# Designing a minibinder for a MarR-family regulator

The target is a bacterial DNA-binding transcriptional regulator of the MarR family. Its site is a helical surface of leucines, methionines and phenylalanine, bordered by glutamates and arginines.

Target sequence: MSKLVRNFVTESSTTDRSPATAAAPEQHSTAWVQSWQRSETLDALRSLLDVSHRATPALARRAGLTHTEMAVLEHVMENPTGPSELAQRLGVTSAAASGIVDRLAARGHVERQPHATDRRRTVVAVTPTGREEVLGHLLPMFMELARVDASLDEDERAVVLRFLRDAERAVQRLL

Starting binder, 79 residues: MSDDSSSSESRAERLKELRKTLKKLLRRLLKQVRRQNTDPDMIEFLEKELKELEESEDDESLDESVAEFFEFMIFFLLS

Modelled complex:
């Protein structure tokens, strides 16, 4: 664990990892626990993940939906899905899933359609209005992210991309 | 039952519909940001993005990028 954490910080190797913008050489001898607590980049990553976890409940609240209703809506936006599969994915009874679908349908957010290859089955799919409403609440945040991304030059983008991909790889070792 | 070509056509139709949806949402956001009139850089950014979408109808890589952008936005709903 401690070795994996140190792979995130720039001082994990005193020679190759920080030739141009290196922190002071004395930092490479610091205990990894102290380095973790003082790393601004790792603190920023943690803060981003924490804020991101709060975004979904906030979105549901803005849309006037419960957390579970929002989860159904986001799933069927990508994949029209039958009520039984929704119940399984949500860990609820078929009756509870059907009730959620009924409430979303009453709001005009979803509709039941025949399955594409088995017309005896139905799937739940998002309506154009439901898609527009949900994505409309997200779009302002993502346009700010797009502006931030567009402001990066090529060298800045390469550094950011490398950090994010290496962090993803570290987390994937736990999965 | 044999719907492989139908699935490909359905995907292409869906991608075009996603582009239309994005343009509609950007127009709505631009109108809101203009009314607030507190962020001229965002107005300029949105005008540029909307213009490129309106003028790039034949760009298949743009269609894929729009679809990926919507998927990216949806991922925040899954957390």
């Amino acid at each position: 664990m401690s070795k994996l954490v140190r792979n995130f910080v720039t001082e994990s190797s005193t020679t190759d990892r920080s030739p141009a913008t290196a922190a002071a050489p004395e930092q490479h001898s610091t205990a990894w626990v102290q380095s973790w607590q003082r790393s601004e980049t790792l603190d920023a990553l943690r803060s981003l993940l924490d804020v991101s976890h709060r975004a979904t409940p906030a979105l549901a609240r803005r849309a006037g939906l419960t957390h579970t209703e929002m989860a159904v809506l986001e799933h069927v936006m990508e994949n029209p899905t039958g009520p039984s599969e929704l119940a399984q994915r949500l860990g609820v009874t078929s009756a509870a899933a059907s009730g959620i679908v009924d409430r979303l349908a009453a709001r005009g957010h979803v509709e039941r359609q025949p399955h594409a290859t088995d017309r005896r089955r139905t799937v739940v799919a998002v309506t154009p209005t439901g898609r527009e409403e949900v994505l409309g609440h997200l779009l302002p945040m993502f346009m700010e992210l797009a502006r931030v991304d567009a402001s990066l030059d090529e060298d800045e983008r390469a550094v950011v991309l490398r950090f994010l991909r290496d962090a993803e790889r570290a987390v994937q070792r736990l999965l | 039952m044999s719907d492989d070509s139908s699935s490909s056509e359905s995907r292409a139709e869906r991608l075009k519909e996603l582009r239309k949806t994005l343009k509609k949402l950007l127009r709505r956001l631009l109108k809101q940001v203009r009314r607030q009139n507190t962020d001229p850089d965002m107005i300029e950014f949105l005008e540029k993005e909307l213009k490129e979408l309106e003028e790039s109808e034949d760009d298949e890589s743009l269609d894929e990028s729009v679809a990926e952008f919507f998927e990216f936005m949806i991922f925040f709903l899954l957390s």

All structures and outcomes here are predicted by a model, not measured in an experiment. Each variant makes replacements in the current lead, initially the starting binder, and is compared with it.

## Helices 1 and 2

L25Y, L29F and L46M together are predicted to weaken binding sharply. The original leucines cover the target from Glu132 to Met143, and the variant has no reliable pose. Two added rings may crowd this surface, though no replacement can be singled out.

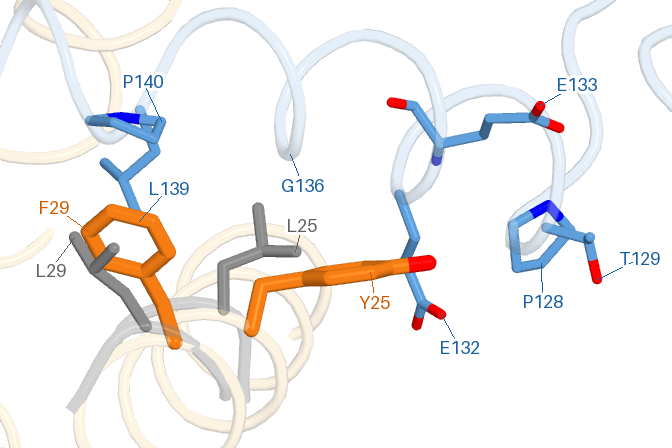
L25Y and L29F overlaid on the earlier pose near target Glu132, Gly136 and Leu139, with old side chains gray, new ones orange and target residues blue. Each close-up shows one of several predicted models, with close polar atoms joined by dashes; a bond that most other predictions lack is treated as absent in the text.

With L22W, L26H and M42H, predicted binding is reduced. Trp22 gains packing on target Leu139 and Met143, but His26 loses Leu139 and His42 loses Met143. The polar histidines are probably poor cover for this greasy patch.

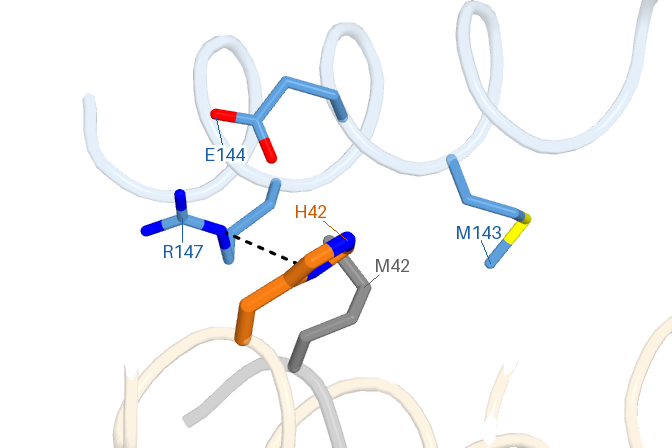
M42H beside target Met143, Glu144 and Arg147.

## Helix 3 and the flanking helices

L25I with L77V leaves predicted binding essentially unchanged. Ile25 adds target Leu139 to its contacts. Val77 gives up target Glu74, keeps Leu59 and Leu138, and makes a backbone hydrogen bond to Thr56. The gains and losses may cancel, and the lead stays.

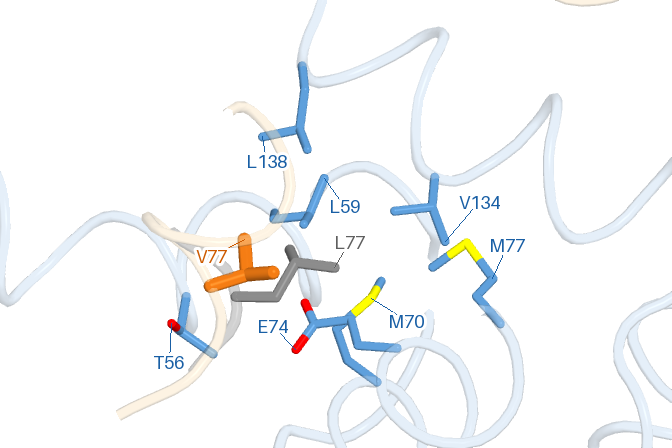
L77V among target Thr56, Leu59, Glu74 and Leu138.

The variant with D39S, F45P and M73I is far less likely to bind, by the model, and cannot be placed with confidence. It removes Asp39's salt bridge to target Arg147, puts a helix-breaking proline in helix 2, and shortens Met73, which lies against target Leu135, Leu138, Leu139 and Phe142. Any of these could be responsible.

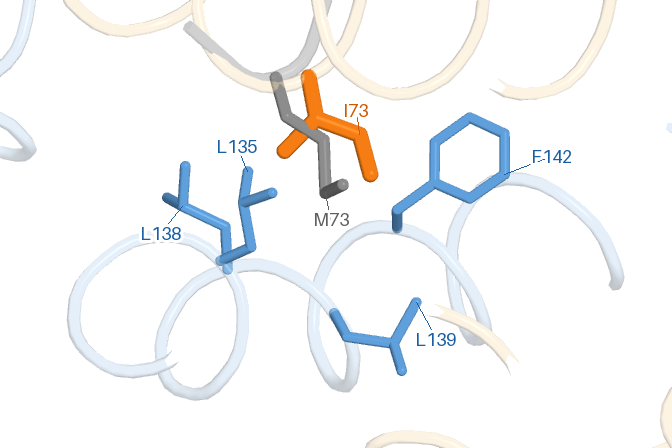
M73I beside target Leu135, Leu138, Leu139 and Phe142.

L25V with L77A is predicted to diminish binding. Val25 reaches target Leu139 but leaves Gly136, while Ala77 makes the backbone bond to Thr56 but loses Leu59 and Glu74. Beside the tolerated isoleucine and valine pair, these smaller side chains seem to leave too much space unfilled.

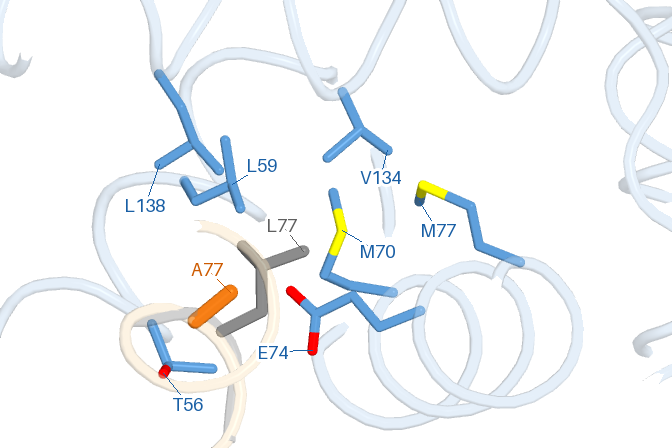
L77A near target Thr56, Leu59 and Leu138.

For L26M with L78F, the predicted effect is neutral, and neither is kept. Phe78 adds target Thr56 to its Glu74 contact, while Met26 only grazes Leu139 and Met143, where leucine packs properly.

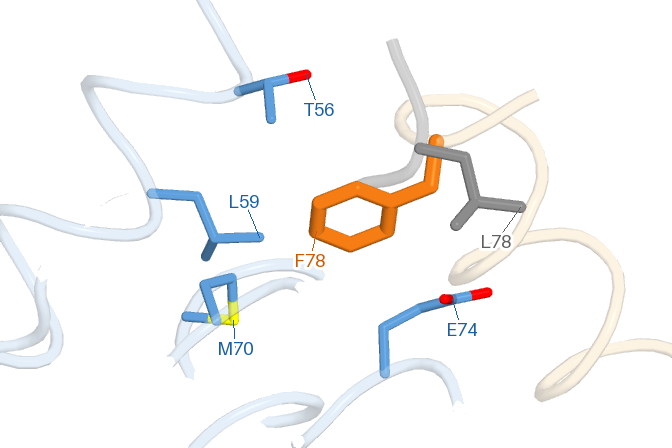
L78F near target Thr56 and Glu74.

Predicted binding is greatly reduced by L25R, F45Y and F70A, with no dependable pose. Arginine brings a charge to the position facing target Leu135 and Gly136, and alanine removes a ring from Leu135. Both plausibly cost more than the hydroxyl added near target Ala146 and Arg147.

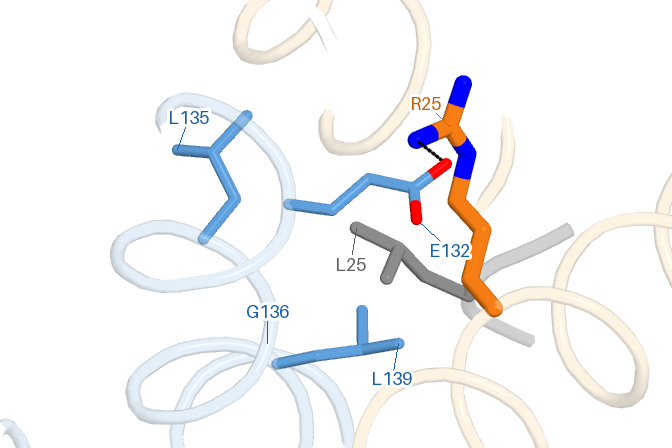
L25R by target Glu132, Leu135, Gly136 and Leu139.

K24H, L29V and L77Y have a strongly negative predicted effect, and the pose is uncertain. The binder gives up the lysine that pairs with target Glu132 and shortens a side chain over Pro140. Tyrosine may also be too large for the space by target Leu59 and Leu138.

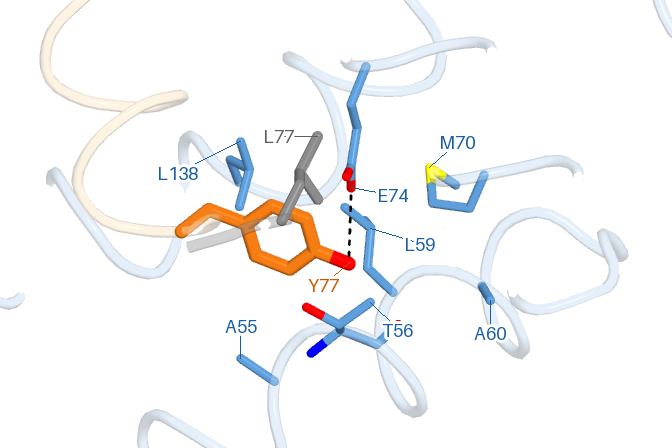
L77Y among target Thr56, Leu59, Glu74 and Leu138.

L29I with M73F is predicted to weaken binding severely, leaving no trustworthy pose. A rigid ring may not fit where flexible Met73 lies between the target's leucines and Phe142. Isoleucine could also sit badly against target Leu139 and Pro140.

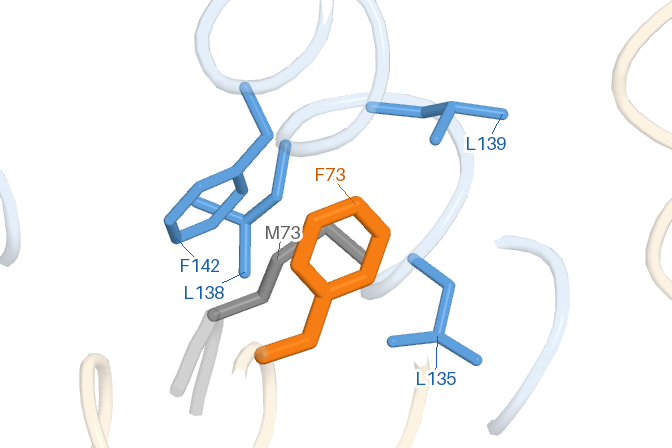
M73F facing target Leu135, Leu138, Leu139 and Phe142.

## The hydrophobic patch and its charged rim

L25I, L29Y and L78R are predicted to boost binding, and this variant becomes the current lead. Ile25 again reaches target Leu139, and Tyr29 leaves that residue but lies on Pro140 and Met143. Arg78 forms salt bridges with target Glu74 and Glu78, an acidic pair whose charge leucine cannot complement. Since L25I also appears in a neutral variant, the other two replacements are the likelier contributors. The new lead also shows that position 29 can take a ring.

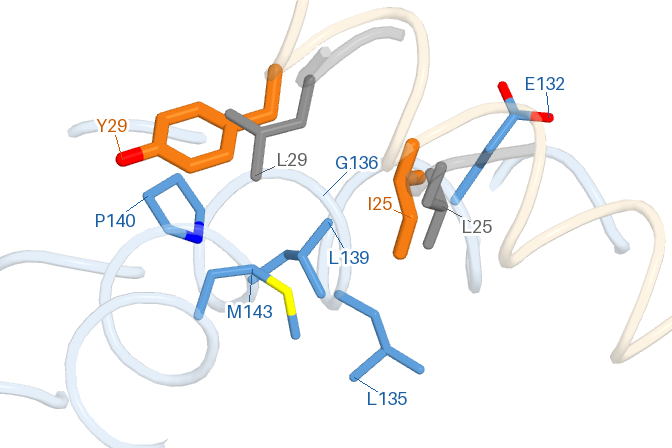
L25I and L29Y along target Glu132, Leu135, Leu139, Pro140 and Met143.

With F70N and F76H, the binder is much less likely to bind, by the model, and no clear pose emerges. In the lead, Phe70 rests on target Arg131 and Leu135, and Phe76 on Phe142. Making both polar probably strips too much hydrophobic surface from helix 3.

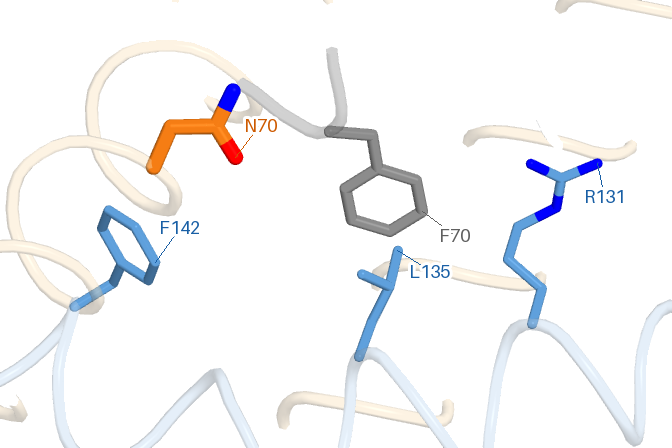
F70N overlaid on the earlier pose, with target Arg131, Leu135 and Phe142.

Predicted binding is improved by R14W with L77V, and both are carried forward. Arg14 sits near the like charge of target Arg131, whereas Trp14 packs against it. Val77 trades target Glu74 for Leu138 and the backbone bond to Thr56. Relief of repulsion is an attractive explanation, given the earlier neutral variant with L77V, but R14W is not tested alone.

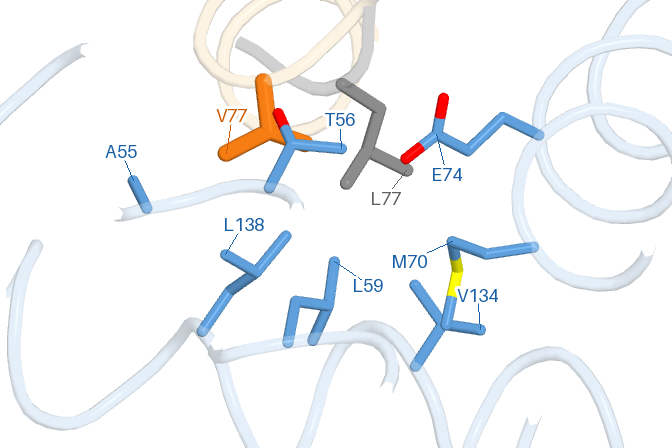
L77V among target Ala55, Thr56, Leu59 and Leu138.

## The N-terminus and the middle of helix 3

M1P with S2D makes no real difference to predicted binding, so the lead stands. Neither position holds a lasting contact with the target before or after.

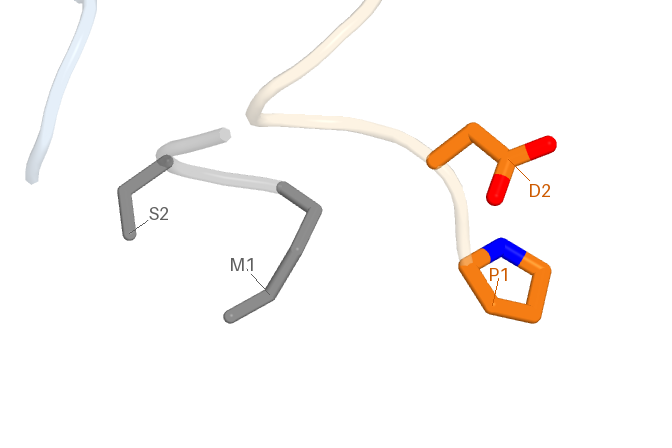
M1P and S2D, with the old binder overlaid on the new pose and no target residue near enough to draw.

L26M with F69I is predicted to strengthen binding, giving a new lead. Met26 keeps the contact with target Leu139, while Ile69 keeps Phe142 but leaves Leu139 and Met143. Elsewhere, binder Tyr29 gains Leu139 and Phe70 shifts from target Arg131 toward Met77. The smaller residue at 69 may let its neighbours settle, but the contacts do not clearly explain the gain.

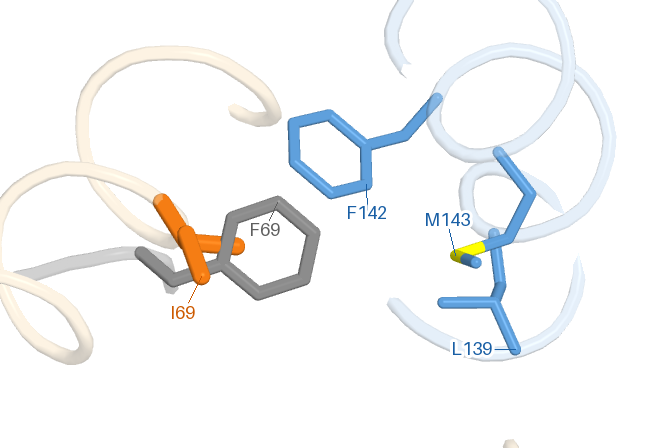
F69I beside target Leu139, Phe142 and Met143.

W14Y with F70N leaves predicted binding about the same and is not adopted. Trp14, which in this lead hydrogen-bonds to the backbone of target Met77, gives way to a tyrosine packed on Arg131. Asn70 exchanges packing on target Met77, Glu78 and Leu135 for a hydrogen bond to Arg131.

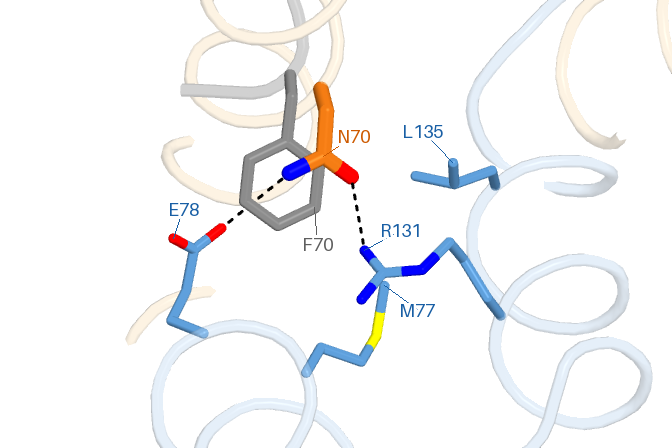
F70N among target Met77, Glu78, Arg131 and Leu135.

Predicted binding is also unchanged by S2D with F70N, and the lead remains. Asp2 stays clear of the target, and Asn70 again bonds to target Arg131, which may offset the lost packing. This tolerance points to F76H, or the pairing, in the earlier collapse, although the lead has changed since then.

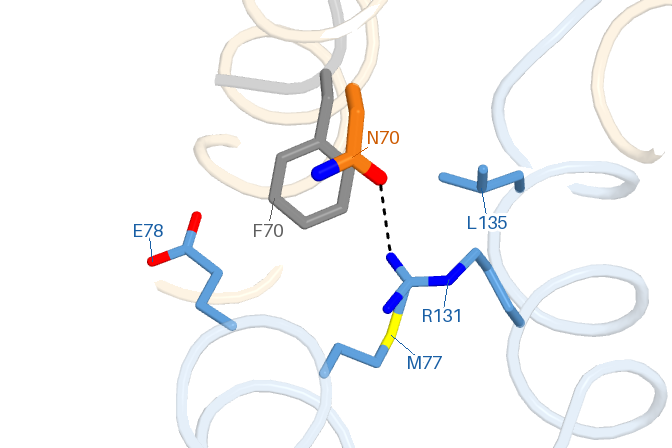
F70N with target Met77, Glu78, Arg131 and Leu135.

## The complete interface

The best design carries R14W, L25I, L26M, L29Y, F69I, L77V and L78R. Its modelled interface is confident, and it is predicted to bind far better than the starting binder.

Final sequence: MSDDSSSSESRAEWLKELRKTLKKIMRRYLKQVRRQNTDPDMIEFLEKELKELEESEDDESLDESVAEIFEFMIFFVRS

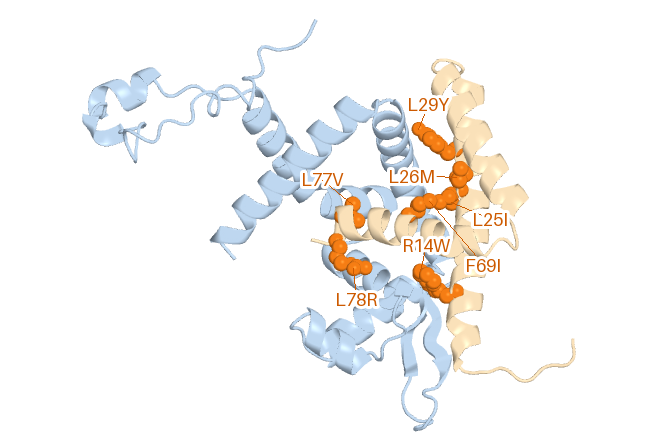
The final complex, with the target pale blue, the binder pale orange and side chains that differ from the start as orange spheres.

The predictions favor continuous hydrophobic cover of the target from Leu135 to Met143. Binder Ile25, Met26 and Tyr29 supply it from helix 1, Met42, Phe45 and Leu46 from helix 2, and Ile69, Phe72, Met73 and Phe76 from helix 3. Position 25 suits leucine or isoleucine, and position 77 suits leucine or valine near target Leu138. Methionine is the safest choice at 73, although its replacements are only tested alongside others.

At the rim, the favored design keeps binder Lys24 against target Glu132 and Asp39 against Arg147. It has an uncharged aromatic at 14, and position 70 accepts phenylalanine or asparagine. Arginine at 78 can pair with target Glu74 and Glu78, but those bridges do not persist in the final model.

The predictions argue against polar or charged residues over the hydrophobic patch, a large ring at 25, 73 or 77, shrinking 25 and 77 together to valine and alanine, and proline within helix 2. Each warning rests on combined replacements, so it applies less surely to any one position.